Designing a minibinder against a Eubacteriales NAD(+) diphosphatase

The target is NAD(+) diphosphatase from Eubacteriales, possibly a single domain of the enzyme. The site spans strands, loops and helices, including the end of the chain. The binder is a helical protein of 83 residues.

Target sequence: MPVVEVLVVNEFNEILLLKQNYISEKKWTVVSGYMVEGETVEEAVAREVKEETGQIVYRCQYVSSYYFEPKQLIMIGFIAFVKKSQFADSDEVDDLKWYKIDEVEEVIARENNCSGMHFDMCKHFLENTII

Starting binder: SALREYLRKYFKDEKKFEEFMKKLEEKLEKLAKNPNLTEDDIETFAILSGLGVNMYNDKPGEPKFIPADELAALVREIIRELR

This is the structural model for those sequences.
Amino acid sequence: MPVVEVLVVNEFNEILLLKQNYISEKKWTVVSGYMVEGETVEEAVAREVKEETGQIVYRCQYVSSYYFEPKQLIMIGFIAFVKKSQFADSDEVDDLKWYKIDEVEEVIARENNCSGMHFDMCKHFLENTII
Amino acid sequence: SALREYLRKYFKDEKKFEEFMKKLEEKLEKLAKNPNLTEDDIETFAILSGLGVNMYNDKPGEPKFIPADELAALVREIIRELR
């Protein structure tokens, strides 16, 4: 099943990152999860963001898709827009935090994780679309 | 313009600011000519522009981050004026 990767952004241009119990102790990841049968990619984005963080997606933007060879996964990347709200509790997530964009590079996971690549692809997308 | 005055405070580098504003204004003129553009499309563009400023501008001014709602309001006003 394909995996959605979601750069979650609020109205203050802060990026939502998370730590999960079993992925990385010192680095932060984007929201991600497997698609389930019977949903669109946009539905999977909204579902994963809500389940893991409690945030409600009101708009999403497709960025790119790619094959992540180390895990043999098809990754489908989005930017999702939310209004900043209270975090929900989640059994799989140890911590959730809003980061300013200029802080993301220092904390985002890159080793054995797609989050840094997705952040780079979002940056490239924005440069080509806006600038 | 009102947009230019609003955005100036987010940049420290005058050359980067002028380069960014030229590209943004060109895109706004192009968007204003699109008869199929919805209010949601304009909001998306405004939000993406805020992200773009922060990612393009390696030396941001104060404040460093653009409120998306404020930028969207200015973008809507400018597109209305250009139409």

All structures and binding outcomes here are computed predictions, and none comes from an experiment. Each step mutates the baseline, meaning the best binder so far, and is compared with it.

Step 1. What does L48F/K64N/P67L/A68T do to the starting binder?

Result: It is predicted to be deleterious and has no reliable placement on the target. Binder Leu48, in the third helix, normally rests against target Phe81, Phe125 and Leu126. A rigid ring may fit poorly there, though the other mutations, at the interface's edge, could contribute.

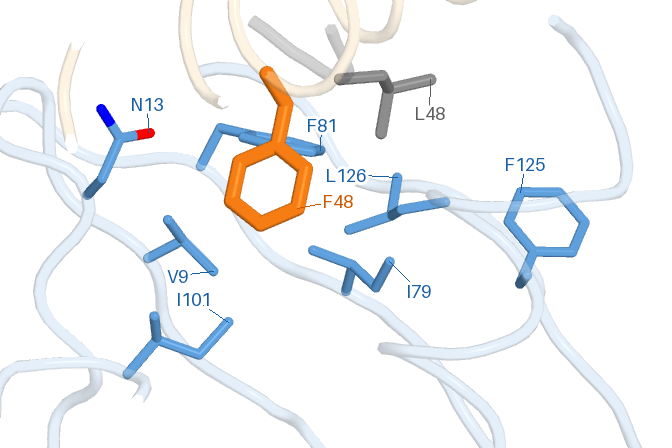
L48F near target Phe81, Phe125 and Leu126, with the old side chain gray, the new one orange and target residues blue. In every panel, a dashed line is a polar contact in that particular model; the description keeps to bonds found in a majority of the models.

Step 2. How does T44A/M55L/P63R fare?

Result: It comes out ahead in the prediction and becomes the baseline. Binder Ala44 gives up threonine's hydrogen bond to target Arg59 but adds contact with Phe81. Binder Leu55 keeps target Ile101 and Lys123 while losing Phe119 and Leu126. In the binder's loop, Arg63 forms a salt bridge with target Glu103, where proline made no lasting contact. Charge pairing is a plausible benefit, but no mutation is tested alone.

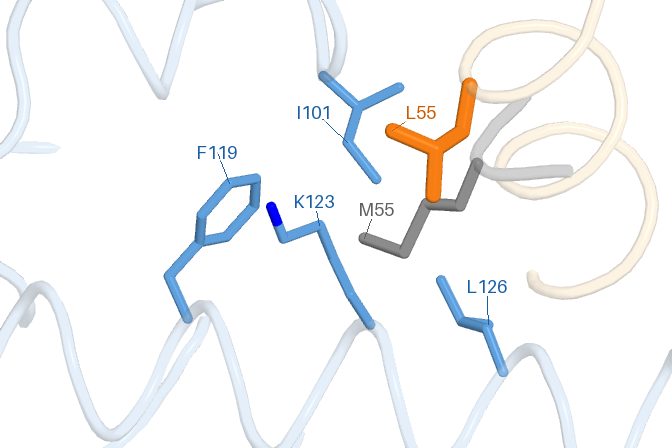
M55L beside target Ile101, Phe119, Lys123 and Leu126.

Step 3. What follows from K27Y/L51V/L55D?

Result: Predicted binding is far weaker, and the pose is uncertain. Baseline Leu51 covers target Val9, Asn13 and Ile101, while Leu55 meets Ile101 and Lys123. Valine shortens the reach, and aspartate brings charge to a largely nonpolar patch. Either could be costly, as could replacing binder Lys27 beside target Thr129.

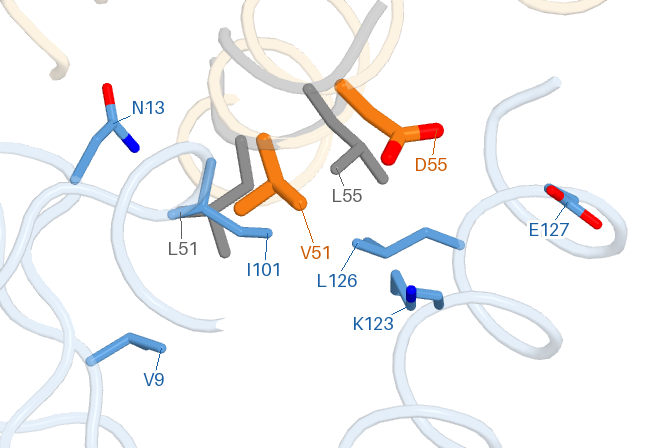
L51V/L55D overlaid on the baseline pose, near target Val9, Asn13, Ile101 and Lys123.

Step 4. What about L24Y/L48R/N54H?

Result: This is predicted to be strongly deleterious, leaving no dependable pose. Binder Leu24 and Asn54 only graze the target, whereas Leu48 nestles against target Phe81, Leu126 and Ile130. Burying arginine's charge there is the likeliest problem.

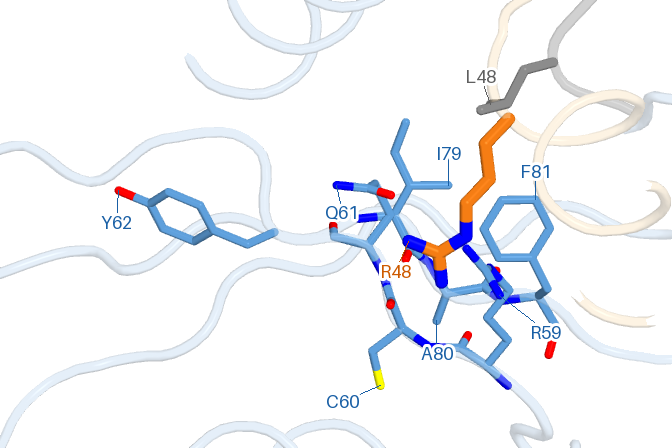
L48R overlaid on the baseline pose, near target Gln61, Ile79 and Phe81.

Step 5. What is the effect of I47N alone?

Result: The variant is predicted to bind more weakly and cannot be placed with confidence. Binder Ile47 lies against target Val9, Glu11 and Phe81. Asparagine is similar in size but polar, suggesting that this spot needs nonpolar contact.

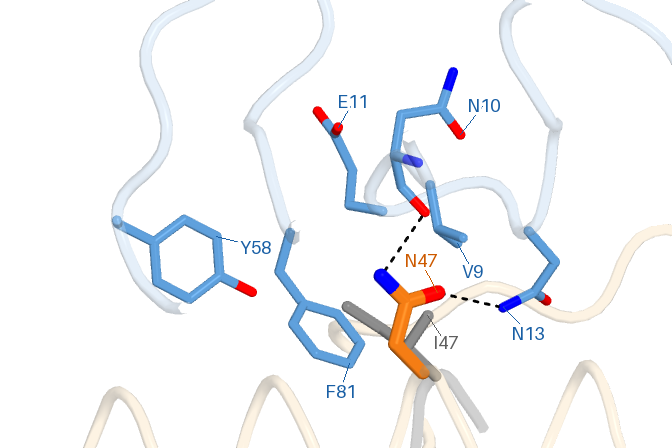
I47N among target Val9, Glu11, Asn13 and Phe81.

Step 6. Does G52A, in the third helix, make a difference?

Result: It is predicted to be beneficial and is carried forward. Glycine had no steady partner, but binder Ala52 touches target Ile130. The added methyl group probably fills a small gap, and alanine also favors a helix more than glycine does.

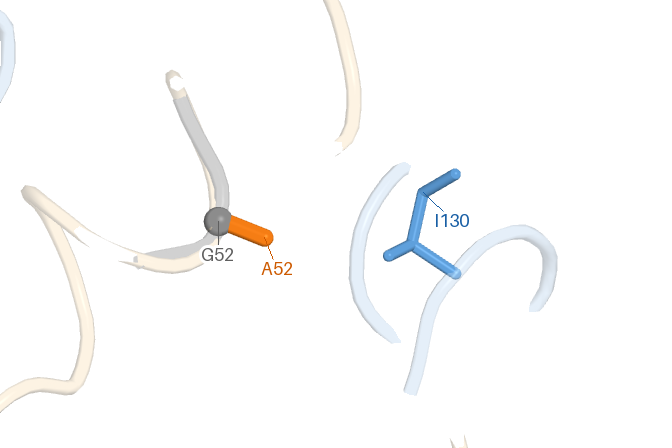
G52A next to target Ile130.

Step 7. How does K27N, in the second helix, compare?

Result: It is predicted to be neutral, so the baseline stays. Binder Lys27 hydrogen-bonds to the backbone of target Asn128, and asparagine bonds to that of Ile130 instead. One polar contact appears to substitute for another.

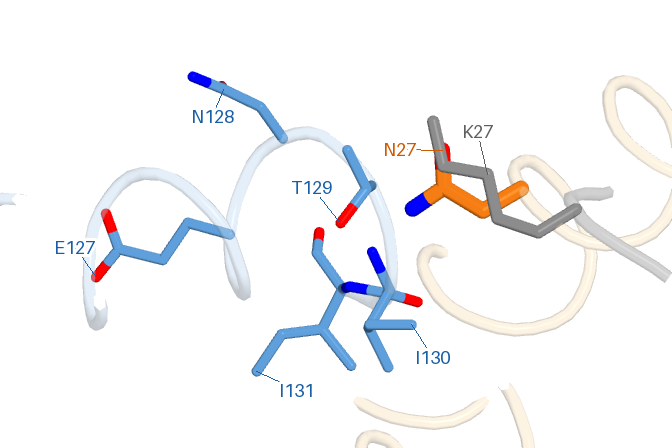
K27N beside target Asn128, Thr129 and Ile130.

Step 8. And the combination K27N/E39D/F65E?

Result: This variant is predicted to bind more tightly and becomes the baseline. Binder Asn27 bonds to the backbone of target Thr129 and Ile130. Binder Glu65 trades phenylalanine's contact with target Phe12 for a salt bridge to Lys100, while position 39 stays off the interface. Since K27N alone was neutral, the gain presumably needs at least one of its companions.

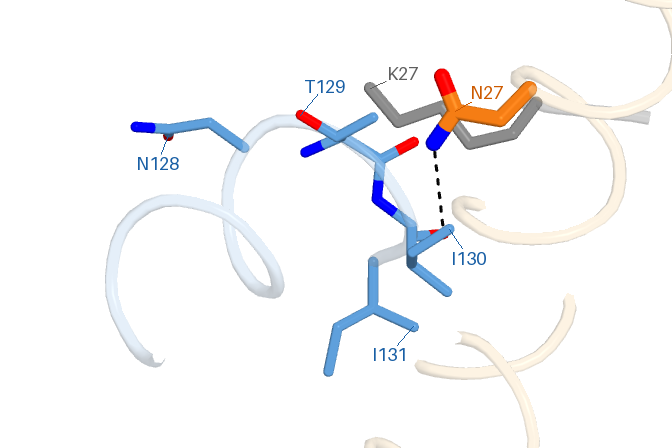
K27N alongside target Thr129, Ile130 and Ile131.

Step 9. Where does K23N/L51M/N54Y/A68I land?

Result: It comes out behind in the prediction. Binder Met51 exchanges target Asn13 for Leu126, and the binder's Tyr54 and Ile68 both lean on Asn13. Binder Asn23 adds a hydrogen bond to the backbone of target Ile131. These contacts do not explain the loss, but they show that touching more need not help.

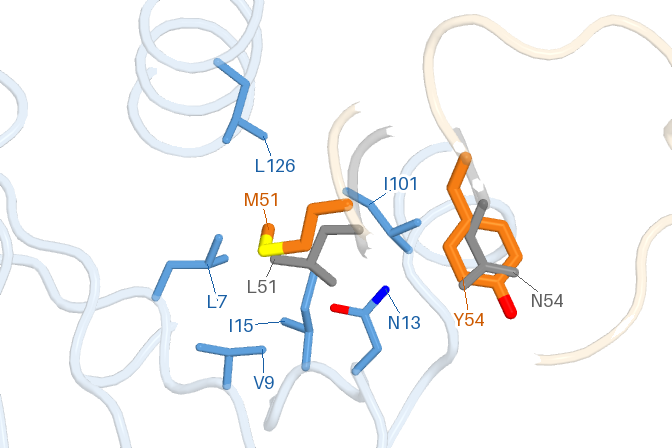
L51M/N54Y near target Val9, Asn13, Ile101 and Leu126.

Step 10. What happens with D41Y/S49M/E65V?

Result: The prediction is essentially unchanged, and the baseline stands. The binder loses its salt bridges to target Arg59 and Lys100. In exchange, its Tyr41 rests on Arg59, its Val65 on Phe12 and its Met49 on Ile130. The new packing may offset the lost charge pairs.

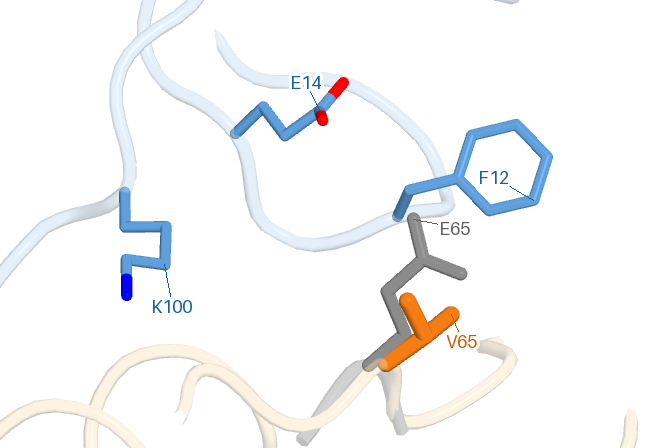
E65V near target Phe12, Glu14 and Lys100.

Step 11. How is the isomer swap I47L received?

Result: It is predicted to bind far more weakly. Binder Leu47 keeps target Phe81 but loses contact with Glu11 and the backbone hydrogen bond to Asn13. Leucine is about as nonpolar as isoleucine but branches farther from the backbone, so shape appears to matter here as well.

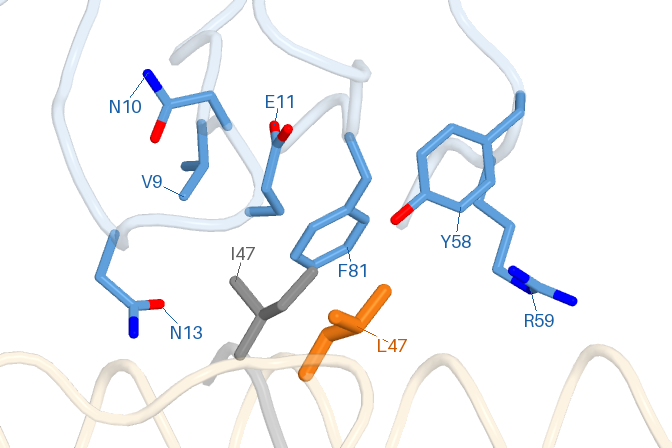
I47L among target Glu11, Asn13 and Phe81.

Step 12. What comes of L48I/L51H/R63H?

Result: It falls far behind in the prediction, without a trustworthy pose. Isoleucine moves the branch point of the binder side chain facing target Phe81 and Leu126, and histidine brings a polar ring toward Val9 and Ile101. Both could disturb packing. Binder Arg63 only brushes target Asp102 in this baseline, making its replacement a less obvious cause.

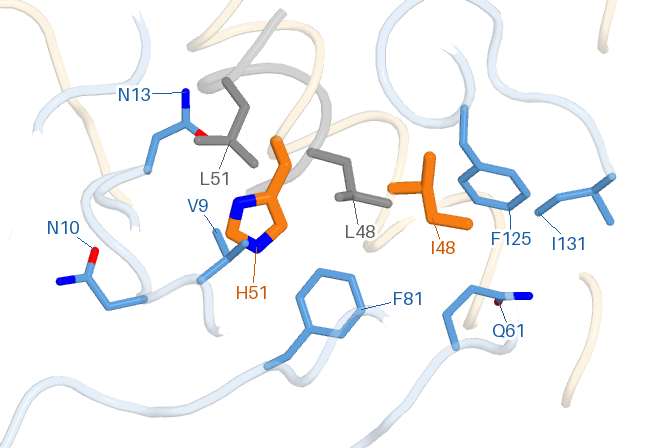
L48I/L51H near target Val9, Asn13, Phe81 and Phe125.

Step 13. What does A44T/L48R/E65F do?

Result: The predicted effect is strongly deleterious, and the binder's position is unresolved. Two mutations restore starting residues, at binder positions facing target Arg59 and Lys100. The other, L48R, again puts charge where leucine met target Phe81, Leu126 and Ile130. Its presence in step 4 too makes it the main suspect.

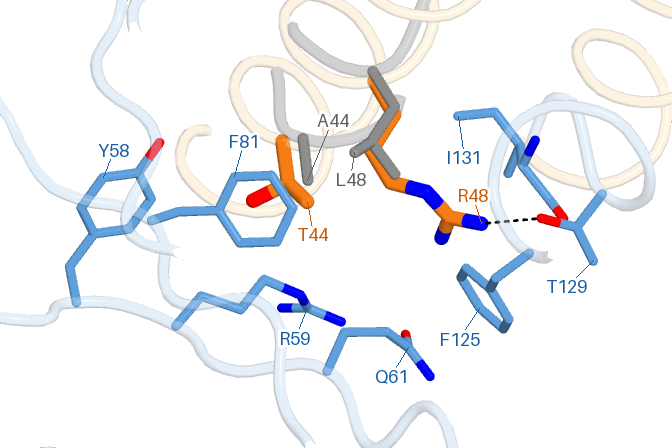
L48R/A44T near target Arg59, Phe81 and Phe125.

Step 14. How about I47A/L51N/R63F/E65R?

Result: Binding is predicted to be much weaker, with no convincing pose. The binder loses nonpolar bulk facing target Phe81, Val9 and Ile101. Its Arg65 also puts positive charge where glutamate paired with target Lys100. The individual effects cannot be separated.

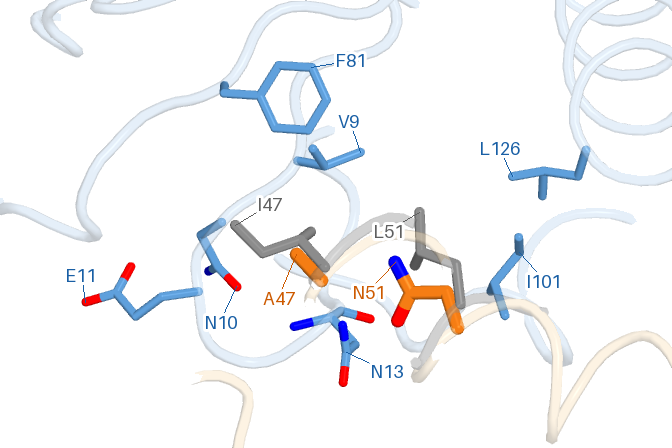
L51N/I47A overlaid on the baseline pose, near target Val9, Phe81 and Ile101.

Step 15. What is the outcome of L24F/D40N/E43M/V75I?

Result: The set is predicted to be beneficial and becomes the baseline. Binder Asn40 rests on target Tyr58, where aspartate only skimmed Arg59. Binder Met43 gives up a salt bridge to target Lys83 and lightly meets Tyr58. Uncharged side chains may suit this aromatic edge. Binder Phe24 still just grazes target Ile130 and Ile75 has no steady target contact, so any help from them may be indirect.

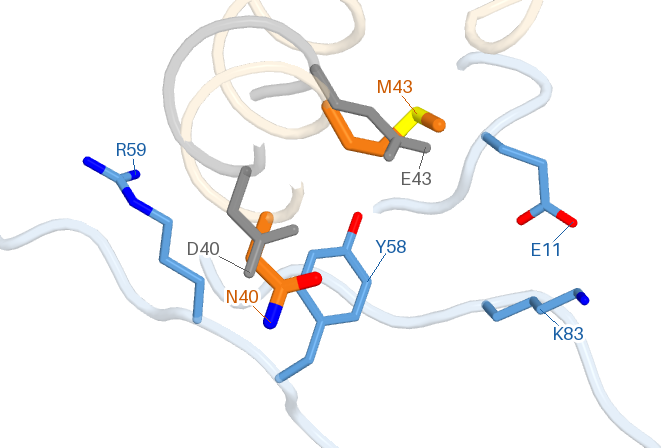
E43M/D40N near target Tyr58, Arg59 and Lys83.

Step 16. How does F24Y/I47V/L48A/A68P perform?

Result: It is predicted to bind more weakly. Binder Val47 loses target Val9 and Asn10, and Ala48 loses Ile79, Phe125, Leu126 and Ile130. Binder Pro68, lacking an amide hydrogen, drops the backbone hydrogen bond with target Glu11. Binder Tyr24 reaches target Thr129, but that apparently cannot offset the thinner packing.

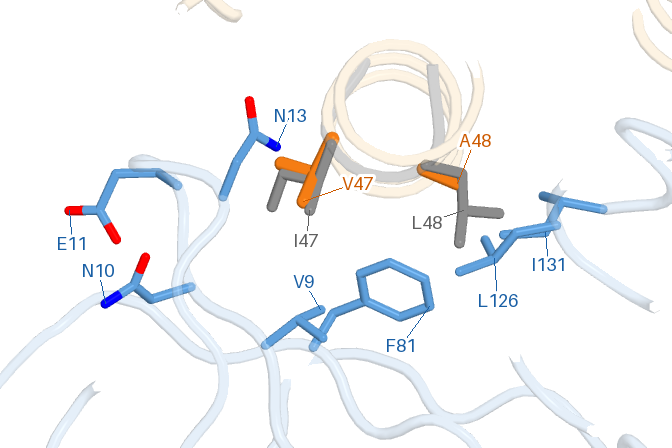
I47V/L48A near target Val9, Asn10, Phe81 and Leu126.

Step 17. What does N27H do by itself?

Result: It comes out behind in the prediction. Binder His27 keeps the hydrogen bond to the backbone of target Thr129 and also presses against that residue, while binder Lys23 loses contact with it. The ring may crowd its neighbor, though the contacts leave this unsettled.

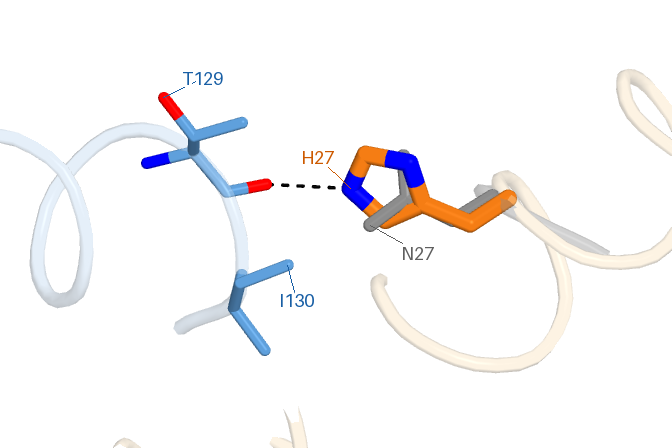
N27H beside target Thr129 and Ile130.

Step 18. What changes with E26K/D39E/N57G/I78A?

Result: The set is predicted to be neutral and is not kept. None of these binder positions holds a steady contact with the target before or after, which probably explains the tolerance.

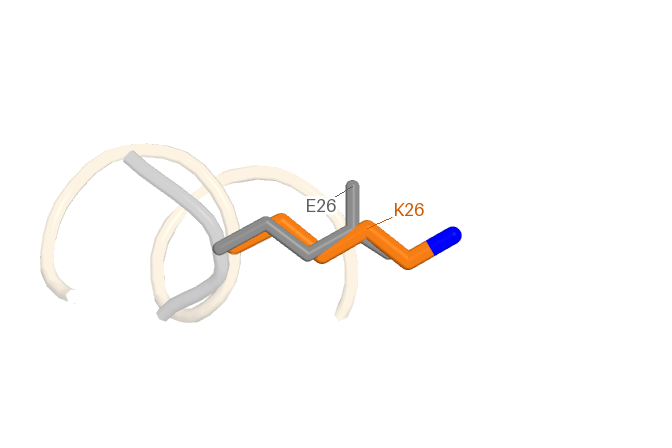
E26K, with no target residue close enough to be drawn.

Step 19. How does L51Y/I66L/A68H compare?

Result: It is predicted to be strongly deleterious and yields no reliable pose. Tyrosine may be too bulky for the space binder Leu51 occupies among target Val9, Asn13 and Ile101. The other mutations alter the binder beside target Glu11 and could add to the loss.

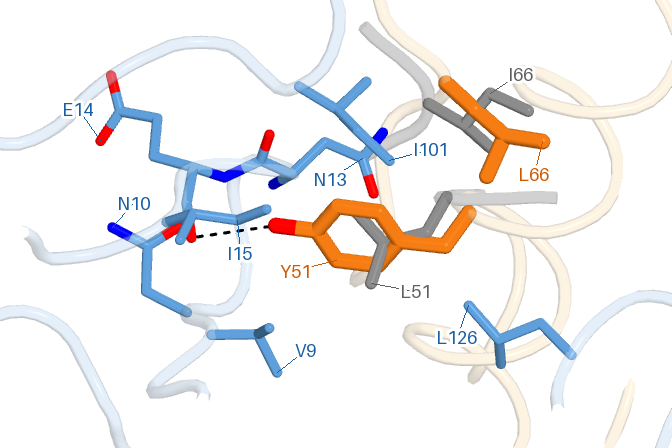
L51Y/I66L near target Val9, Asn13, Ile101 and Leu126.

The best design overall comes from step 15 and carries L24F/K27N/E39D/D40N/E43M/T44A/G52A/M55L/P63R/F65E/V75I. It comes out far ahead of the start in the prediction, with a confidently modelled interface.

Final binder: SALREYLRKYFKDEKKFEEFMKKFEENLEKLAKNPNLTDNDIMAFAILSGLAVNLYNDKPGERKEIPADELAALIREIIRELR

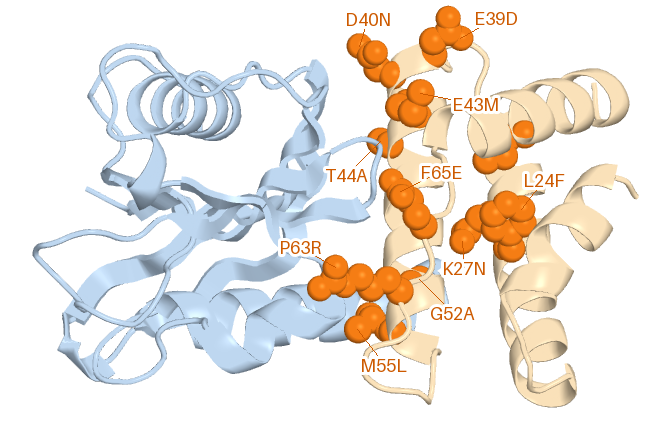
The final complex, with the target pale blue, the binder pale orange and side chains that differ from the start as orange spheres.

The predictions favor a closely fitted nonpolar face on the binder's third helix. Ile47 lies against target Val9, Glu11 and Phe81, Leu48 against Phe81, Phe125 and Leu126, and Leu51 against Val9 and Ile101. The preference for isoleucine at 47 rests on single mutations, whereas both leucines were only changed alongside other residues. Alanine at 52 is favored over glycine beside target Ile130. Binder Ala44 and Leu55 complete this face.

Around it, the favored binder pairs Asp41 with target Arg59 and Arg63 with Glu103, and sets uncharged Asn40 against Tyr58. Binder Asn27 and Ala68 hydrogen-bond to the target backbone at Thr129 and Glu11. Edge salt bridges seem more flexible: binder Glu65 rests on target Phe12 in the final model instead of pairing with Lys100.

The predictions argue against polar or charged side chains at binder positions 47, 48 and 51, against shrinking, enlarging or rebranching those residues, and against histidine at 27.